# Side-chain swaps in an antibody Fv designed against an acyl carrier protein

## The target and its site

The target is an acyl carrier protein from Sporomusaceae. The site is mostly helical, combining exposed hydrophobic side chains with serines and acidic residues. The binder is an antibody Fv, numbered sequentially along each chain.

Target sequence: MDVNEIEKVIRGILAERVPGLKAEDIAPQAELSSLGLDSLAFSWVLADMEEAFDIVMQGSDILHLKTLAAAVEYVAKRLQKA

Starting binder: VH: QVQLVESGGGLIQPGGSLRLSCAVSGFRVSRLPQTWVRQAPGKGLEWVSVISRGGETTYADSVVGRFTISRDNSKNTLYLQMNSLRAEDTAVYYCASAGFFSGGGLGIKYWGQGTLVTVSS VL: DIQMTQSPSTLSASVGDRVTITCRASQSIDTQLAWYQQKPGKAPKLLIYDASSLESGVPSRFSGSGSGTEFTLTISSLQPDDFATYYCQQSDEYSRITFGQGTKVDIK

In silico complex, binder last:
Amino acid sequence: MDVNEIEKVIRGILAERVPGLKAEDIAPQAELSSLGLDSLAFSWVLADMEEAFDIVMQGSDILHLKTLAAAVEYVAKRLQKA
Amino acid sequence: QVQLVESGGGLIQPGGSLRLSCAVSGFRVSRLPQTWVRQAPGKGLEWVSVISRGGETTYADSVVGRFTISRDNSKNTLYLQMNSLRAEDTAVYYCASAGFFSGGGLGIKYWGQGTLVTVSS
Amino acid sequence: DIQMTQSPSTLSASVGDRVTITCRASQSIDTQLAWYQQKPGKAPKLLIYDASSLESGVPSRFSGSGSGTEFTLTISSLQPDDFATYYCQQSDEYSRITFGQGTKVDIK
């Protein structure tokens, strides 16, 4: 799965969890904490990513997921190491 | 609607065993970390244990080796097996669903009503 | 383990007062701090997460601030519904959770 496909999937997951947010409107460098995710929406995003990419994430992986761009890079690296 | 319902509390003698159950509805129990938090009568909140989405378990020092957290995904139920019970384990036990906040911390959004465990002769 | 120390342990206040509760961590926890409200006979309720983010449905008179080791919960104008016990909470990278000992806010 290339980086553009990974980004598209993550954008869709984020948009689904934030009312009124369009996937195309998410700036790559915007902090995910600034997107209007409620207290558990981020946990739902993590669960959806694990399912979509068939990966297992730990609490320490949160440190890699501060922005959309960082999340895409993280997933790309995880999929290469499968 | 999310709902967590504990059961299995009661009176038990020191050294005894008890199994708490938490029926989870509104989401699949495996999708969030699940935790037990207890509160002795008139005292503050004390974390007991957590099970991660991936099934890894972590325990407070006061209960490690005696308590076991587990879940049954087919029954959508969280468990706490409590062995070698002591008087200081007397508390209301809450099951709770946790999640990672975007700042990276683990916090608790959904709480059950609590079930009382009394350990007394 | 990271210890969380709240102050004061108890305070008395009147409706309309500004109330400030402090939580100190034994080592830096960045902004990974939550605040909970608990009324007698009820489960705790999340108020603040990530040190300063207001949980959905929580009145705007509640606010949180701080980073590192020192954090505050502020109620700008205390209401009758706010008489309760408040707890801070942190988690480490291994998902171990620690609560502060609690601060009881009583009517004066």
């Amino acid at each position: 799965m290339d980086v553009n496909e990974i980004e598209k999937v993550i954008r869709g997951i984020l948009a689904e969890r934030v009312p009124g947010l369009k996937a195309e409107d998410i700036a790559p460098q915007a902090e995910l904490s600034s997107l209007g995710l409620d207290s558990l929406a981020f946990s739902w995003v993590l669960a959806d990513m694990e399912e979509a990419f068939d990966i297992v994430m730990q609490g320490s992986d949160i440190l890699h997921l501060k922005t959309l761009a960082a999340a895409v890079e993280y997933v790309a690296k995880r999929l290469q190491k499968a | 609607q999310v709902q967590l319902v504990e059961s299995g509390g009661g009176l038990i003698q020191p050294g005894g065993s008890l199994r708490l159950s938490c029926a989870v509805s509104g989401f699949r129990v495996s999708r969030l970390p699940q935790t037990w938090v207890r509160q002795a009568p008139g005292k503050g909140l004390e974390w007991v244990s957590v099970i991660s989405r991936g099934g890894e378990t972590t325990y407070a020092d006061s209960v490690v080796g005696r308590f076991t957290i587990s879940r049954d995904n087919s029954k959508n139920t969280l468990y706490l097996q409590m062995n070698s019970l002591r008087a200081e384990d007397t508390a209301v036990y809450y099951c709770a669903s946790a999640g990672f906040f975007s700042g990276g911390g683990l916090g608790i959004k959904y709480w059950g009503q609590g079930t009382l465990v009394t350990v007394s002769s | 383990d990271i210890q969380m120390t709240q102050s004061p342990s108890t305070l008395s206040a009147s409706v309309g007062d500004r109330v400030t509760i402090t939580c100190r961590a034994s080592q830096s926890i960045d902004t990974q701090l939550a605040w909970y409200q608990q009324k007698p006979g009820k489960a705790p309720k999340l108020l603040i997460y990530d040190a300063s983010s207001l949980e959905s449905g929580v009145p705007s008179r509640f606010s949180g601030s701080g980073s590192g080791t020192e954090f505050t919960l502020t109620i700008s104008s205390l209401q009758p519904d706010d008489f309760a016990t408040y707890y801070c909470q942190q988690s480490d990278e291994y998902s171990r959770i620690t609560f502060g000992q609690g601060t009881k806010v009583d009517i004066k």

All structures and binding effects are computational estimates, untested by experiment. Each variant is built on, and compared with, the best design so far, called the parent.

## CDR-H3 at target S39

With heavy-chain F101->G, the predicted interface is much worse than the parent's. The phenylalanine packs against target S39, whereas the glycine variant has no reliable docked arrangement. Glycine removes the ring and frees the backbone, and either effect could unsettle the loop.

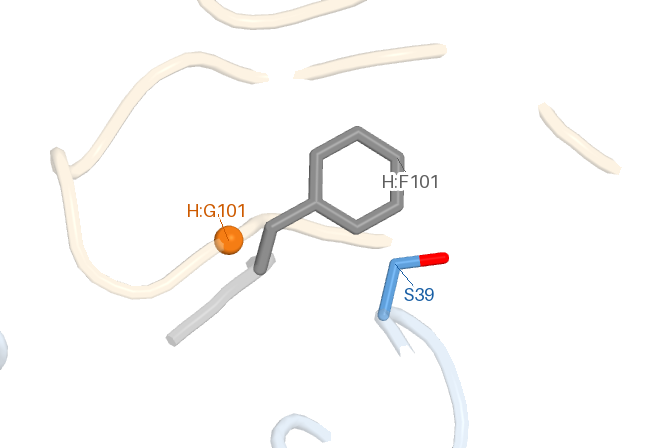
Heavy-chain F101->G beside target S39, with the old side chain gray, the new one orange and target residues blue. Only one of the repeated predictions is pictured each time, with dashes for its possible hydrogen bonds; only those that persist from model to model count as bonds in the text.

## CDR-H1 and CDR-L2

For heavy-chain R28->K + S30->H, the prediction is better binding. Neither position makes a consistent target contact before or after, but heavy-chain Y110 gains a hydrogen bond to target W44. The benefit is probably indirect and cannot be assigned to either swap. This variant becomes the parent.

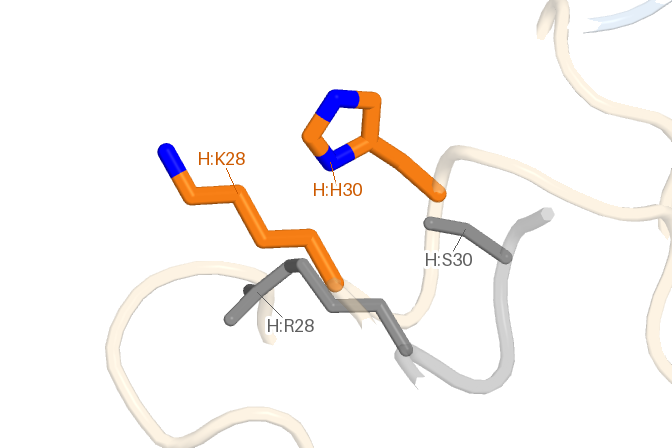
Heavy-chain R28->K + S30->H, with no target residue near enough to draw.

In the heavy-chain R31->I + light-chain E55->G variant, the modeled hold on the target is far weaker. R31 packs on target W44 and forms salt bridges with target D48 and E51, while E55 hydrogen-bonds to target S39, including its backbone. Each also sits near a like charge, target R17 and D38 respectively. The variant cannot be placed with confidence, suggesting that the lost polar bonds outweigh any relief from repulsion.

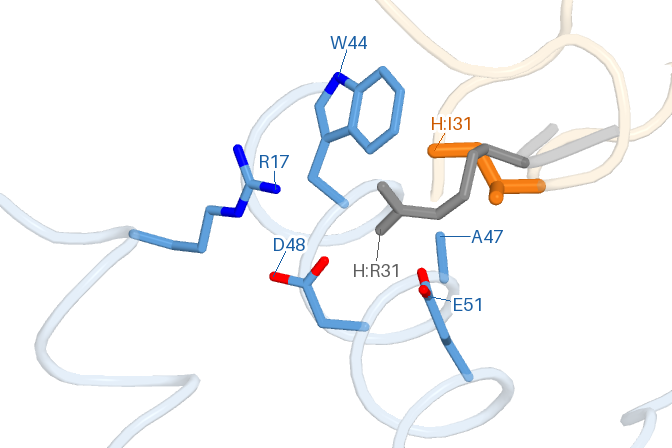
Heavy-chain R31->I, overlaid on the parent's pose, with target R17, W44, D48 and E51.

Making heavy-chain L32->S + light-chain S56->P sends predicted binding sharply down. L32 lies against target W44 and S56 against target D38 in the parent, but the variant has no dependable pose. Serine offers the indole little nonpolar surface, and proline removes a hydroxyl and constrains the backbone. Either swap could be responsible.

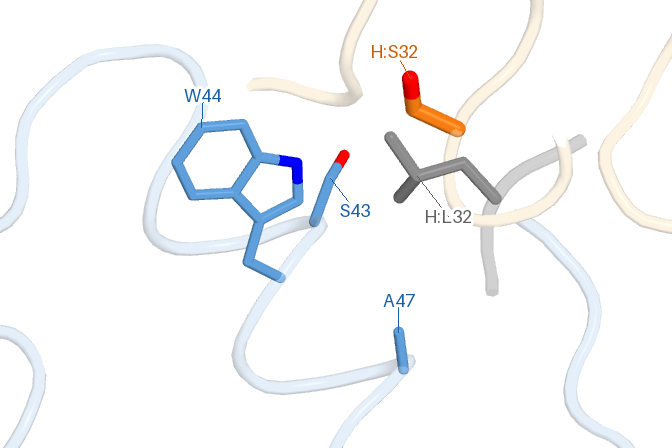
Heavy-chain L32->S near target S43, W44 and A47.

Judged against the parent, heavy-chain L32->H confers greatly diminished predicted binding. The leucine contact with target W44 gives way to an uncertain pose. This single swap shows that the position matters in its own right, probably because aliphatic packing suits it better than a flat, polar ring.

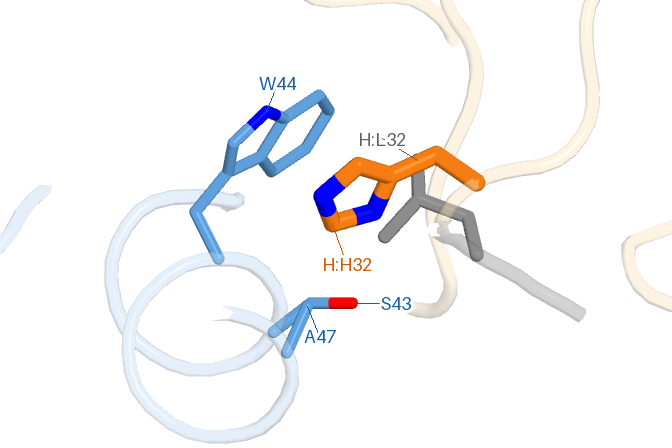
Heavy-chain L32->H near target S43, W44 and A47.

## CDR-H3 and the hydrophobic patches

The interface computed for heavy-chain Y110->R + light-chain Y49->L is much poorer than the parent's. Y110 packs on target L40 and hydrogen-bonds to target W44, while Y49, a framework residue, rests against target S39. With both rings gone and a charge introduced at a hydrophobic contact, no convincing pose emerges. The two effects cannot be separated.

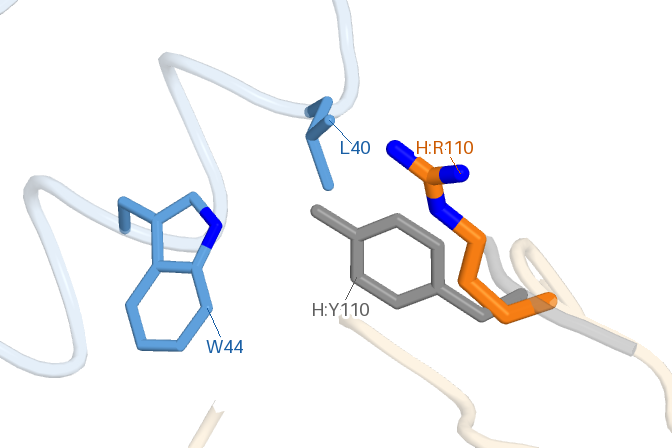
Heavy-chain Y110->R beside target L40 and W44.

For heavy-chain G104->L + Y110->V, the prediction is far worse binding. G104 only grazes target G59, I62 and L63, and the leucine finds no stable contact. The valine keeps the packing on target L40 but cannot hydrogen-bond to target W44.

The pose also shifts. Heavy-chain L106 now meets target F42, while heavy-chain F100, F101 and S102 lose their packing on target Q58, S39 and F42, respectively. The one new contact apparently does not compensate.

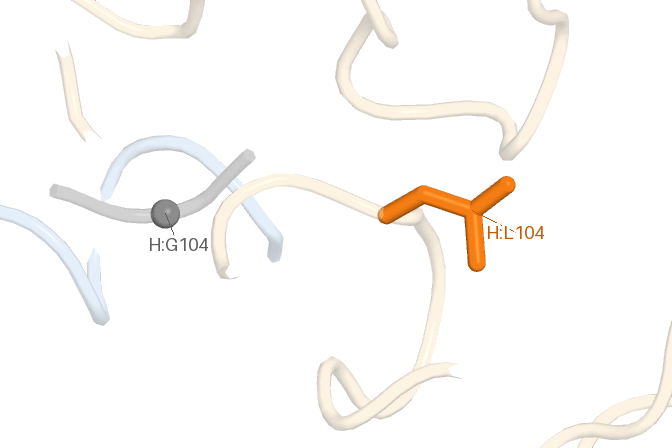
Heavy-chain G104->L, with the parent overlaid on the new pose and no target residue near enough to draw.

In the heavy-chain G104->F variant, the predicted grip on the target is much weaker. A ring might be expected to extend the glycine's marginal contact with target G59, I62 and L63, yet the binding arrangement becomes unreliable. There may be too little room, or the loop may need a conformation that glycine adopts most easily.

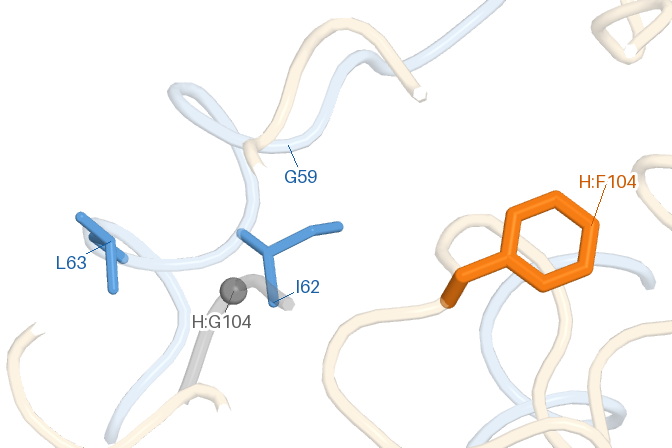
Heavy-chain G104->F, overlaid on the parent's pose, with target G59, I62 and L63.

With heavy-chain F101->S + G104->L, expected binding drops steeply. The variant removes the ring on target S39 and adds bulk beside target G59, I62 and L63, leaving no well-defined pose. Both positions have already proved sensitive to single swaps, so either could explain the loss.

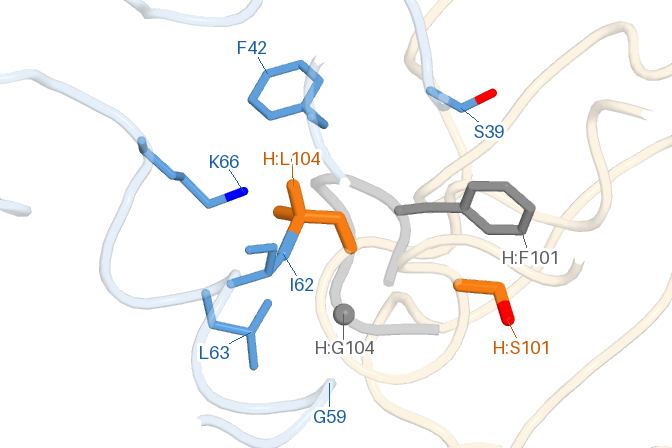
Heavy-chain F101->S + G104->L near target S39, G59, I62 and L63.

## The acidic patch and the aromatic contacts

Relative to the parent, heavy-chain R31->I + R53->K greatly reduces predicted binding. R31 covers target W44 and pairs with target D48 and E51, while R53, in CDR-H2, packs against and pairs with target E50. The variant has no trustworthy pose. Isoleucine cannot form salt bridges, and lysine keeps the charge but lacks arginine's reach and broad hydrogen-bonding group. Since R31->I comes with it, the lysine's own effect is unknown.

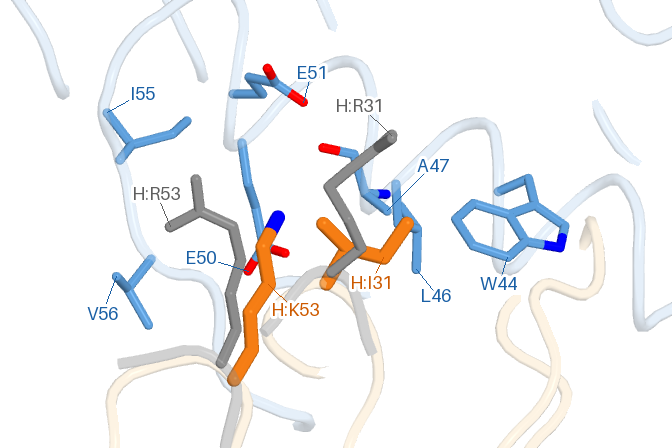
Heavy-chain R31->I + R53->K, overlaid on the parent's pose, with target W44, E50 and E51.

The modeled interface of heavy-chain F100->A + F101->I is far inferior to the parent's. F100 packs on target Q58, G59 and I62, and F101 on target S39. The replacements give no reliable complex. Both remain hydrophobic, which suggests that size or ring shape matters in at least one of these positions.

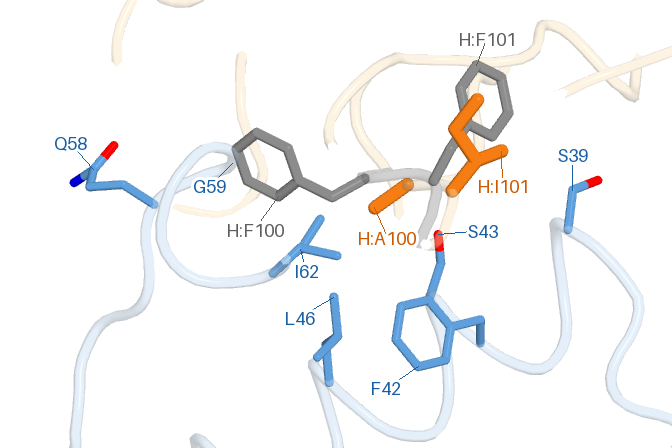
Heavy-chain F100->A + F101->I near target S39, Q58, G59 and I62.

For heavy-chain F27->Y + L32->A, the prediction is much worse binding. Both original residues pack on target W44, and the variant does not dock convincingly. Tyrosine adds a hydroxyl to a nonpolar contact, while alanine shortens its partner. The result fits a preference for leucine at heavy-chain position 32 but does not establish whether the tyrosine is tolerated.

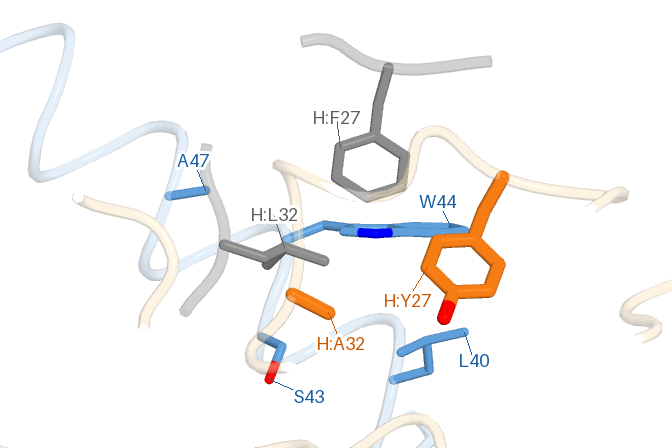
Heavy-chain F27->Y + L32->A near target L40, W44 and A47.

## CDR-H3 and the S39 to S43 stretch of the target

In the heavy-chain K109->I variant, the predicted hold on the target is stronger. The lysine hydrogen-bonds to target S39 and packs on target L40, and isoleucine retains only the packing. Elsewhere, heavy-chain R53 gains a hydrogen bond to the backbone of target I55, and heavy-chain Y110 gains packing on target W44. An uncharged side chain may sit more comfortably against the target's leucine. This variant becomes the parent.

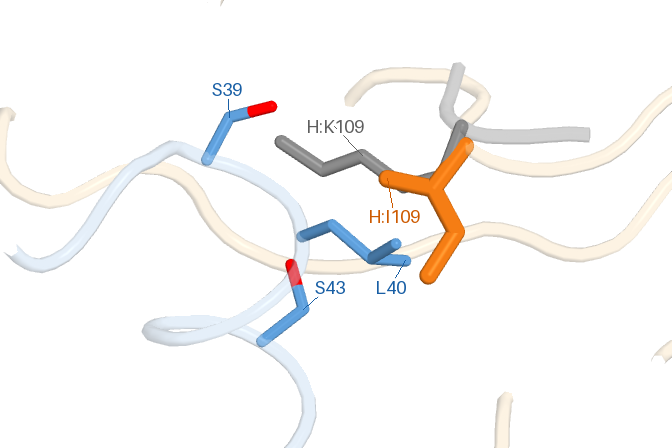
Heavy-chain K109->I beside target S39, L40 and S43.

Making heavy-chain G99->L lowers computed binding substantially. The glycine just brushes target S43, whereas leucine packs on both target L40 and S43. However, heavy-chain Y110 loses its packing on target L40 and W44 and its hydrogen bond to W44. The leucine appears to gain its contacts by displacing a more valuable neighbor.

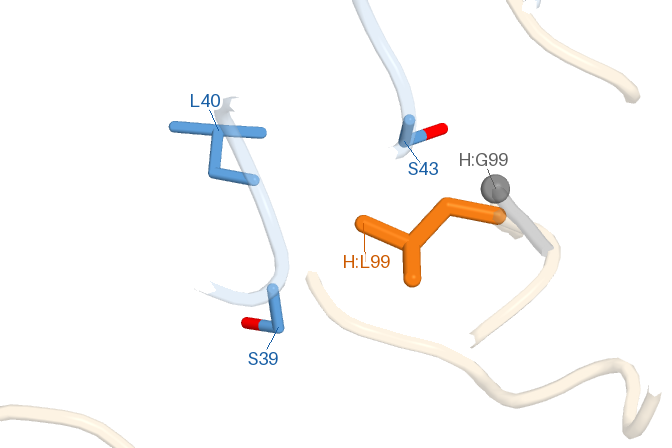
Heavy-chain G99->L beside target S39, L40 and S43.

Judged against the current parent, heavy-chain G104->F confers far lower predicted binding. In this background the ring packs on target S60, replacing the glycine's faint contact with target G59, I62 and L63. Heavy-chain F100, S102 and I109 lose their packing on target Q58, F42 and L40, respectively. Bulk here again seems to disturb the fit of the whole loop.

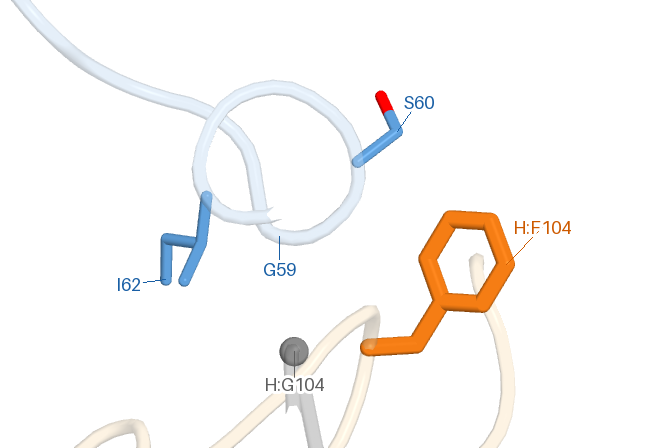
Heavy-chain G104->F near target G59, S60 and I62.

With heavy-chain I109->H + light-chain Q32->G, the predicted interface is better than the parent's. Isoleucine packs only on target L40, while histidine packs on target S39, L40 and S43 and hydrogen-bonds to S43. A ring that can remain neutral yet form hydrogen bonds plausibly suits this mix of leucine and serines.

Light-chain position 32, in CDR-L1, has no persistent target contact in either form. Light-chain E55 gains packing on target D38, however, and light-chain Y94 on target G59 and S60. The smaller residue may let the light chain settle closer, so the gain cannot be credited to histidine alone. Both swaps are kept.

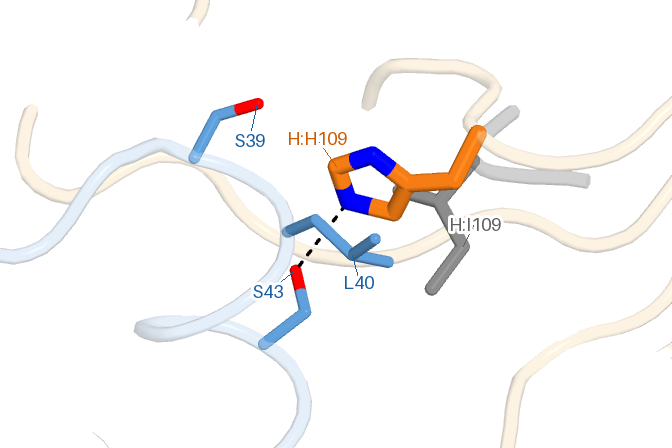
Heavy-chain I109->H beside target S39, L40 and S43.

## The whole interface

This last variant is the best design overall. It differs from the start by heavy-chain R28->K + S30->H + K109->H and light-chain Q32->G. Its interface is modeled with confidence, and its predicted binding is far better than that of the starting design.

Final binder: VH: QVQLVESGGGLIQPGGSLRLSCAVSGFKVHRLPQTWVRQAPGKGLEWVSVISRGGETTYADSVVGRFTISRDNSKNTLYLQMNSLRAEDTAVYYCASAGFFSGGGLGIHYWGQGTLVTVSS VL: DIQMTQSPSTLSASVGDRVTITCRASQSIDTGLAWYQQKPGKAPKLLIYDASSLESGVPSRFSGSGSGTEFTLTISSLQPDDFATYYCQQSDEYSRITFGQGTKVDIK

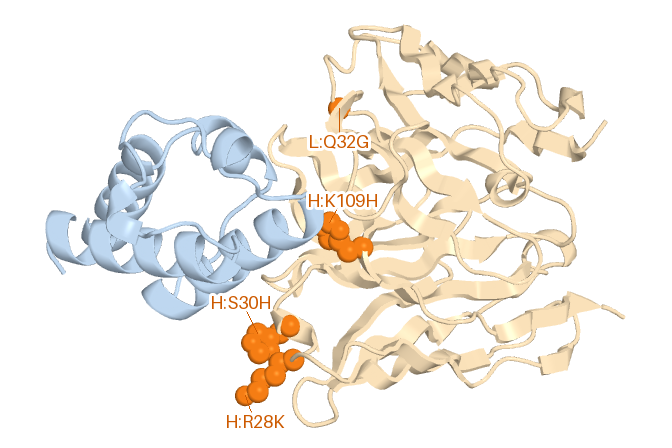
The final complex, with the target pale blue, the binder pale orange and side chains that differ from the start shown as orange spheres.

The predictions favor surrounding target W44 with hydrophobic and aromatic side chains: heavy-chain F27, L32 and Y110, the last also providing a hydrogen bond. They favor positive charge opposite the acidic patch, supplied by heavy-chain R31 at target D48 and E51 and heavy-chain R53 at target E50. In CDR-H3, they favor rings at F100, against target G59 and I62, and at F101, against target S39. Many of these residues are changed only in pairs, so the individual evidence is firmest for L32 and F101.

Around target D38 to S43, the preferred models combine packing with hydrogen bonding. Heavy-chain position 109 does better with isoleucine than lysine, and best with histidine when accompanied by light-chain G32. Light-chain Y49, E55 and S56 complete this edge.

The predictions argue against removing the rings or salt bridges, against small or polar residues at heavy-chain position 32, and against bulky replacements for heavy-chain G99 and G104, where a new contact can cost several existing ones.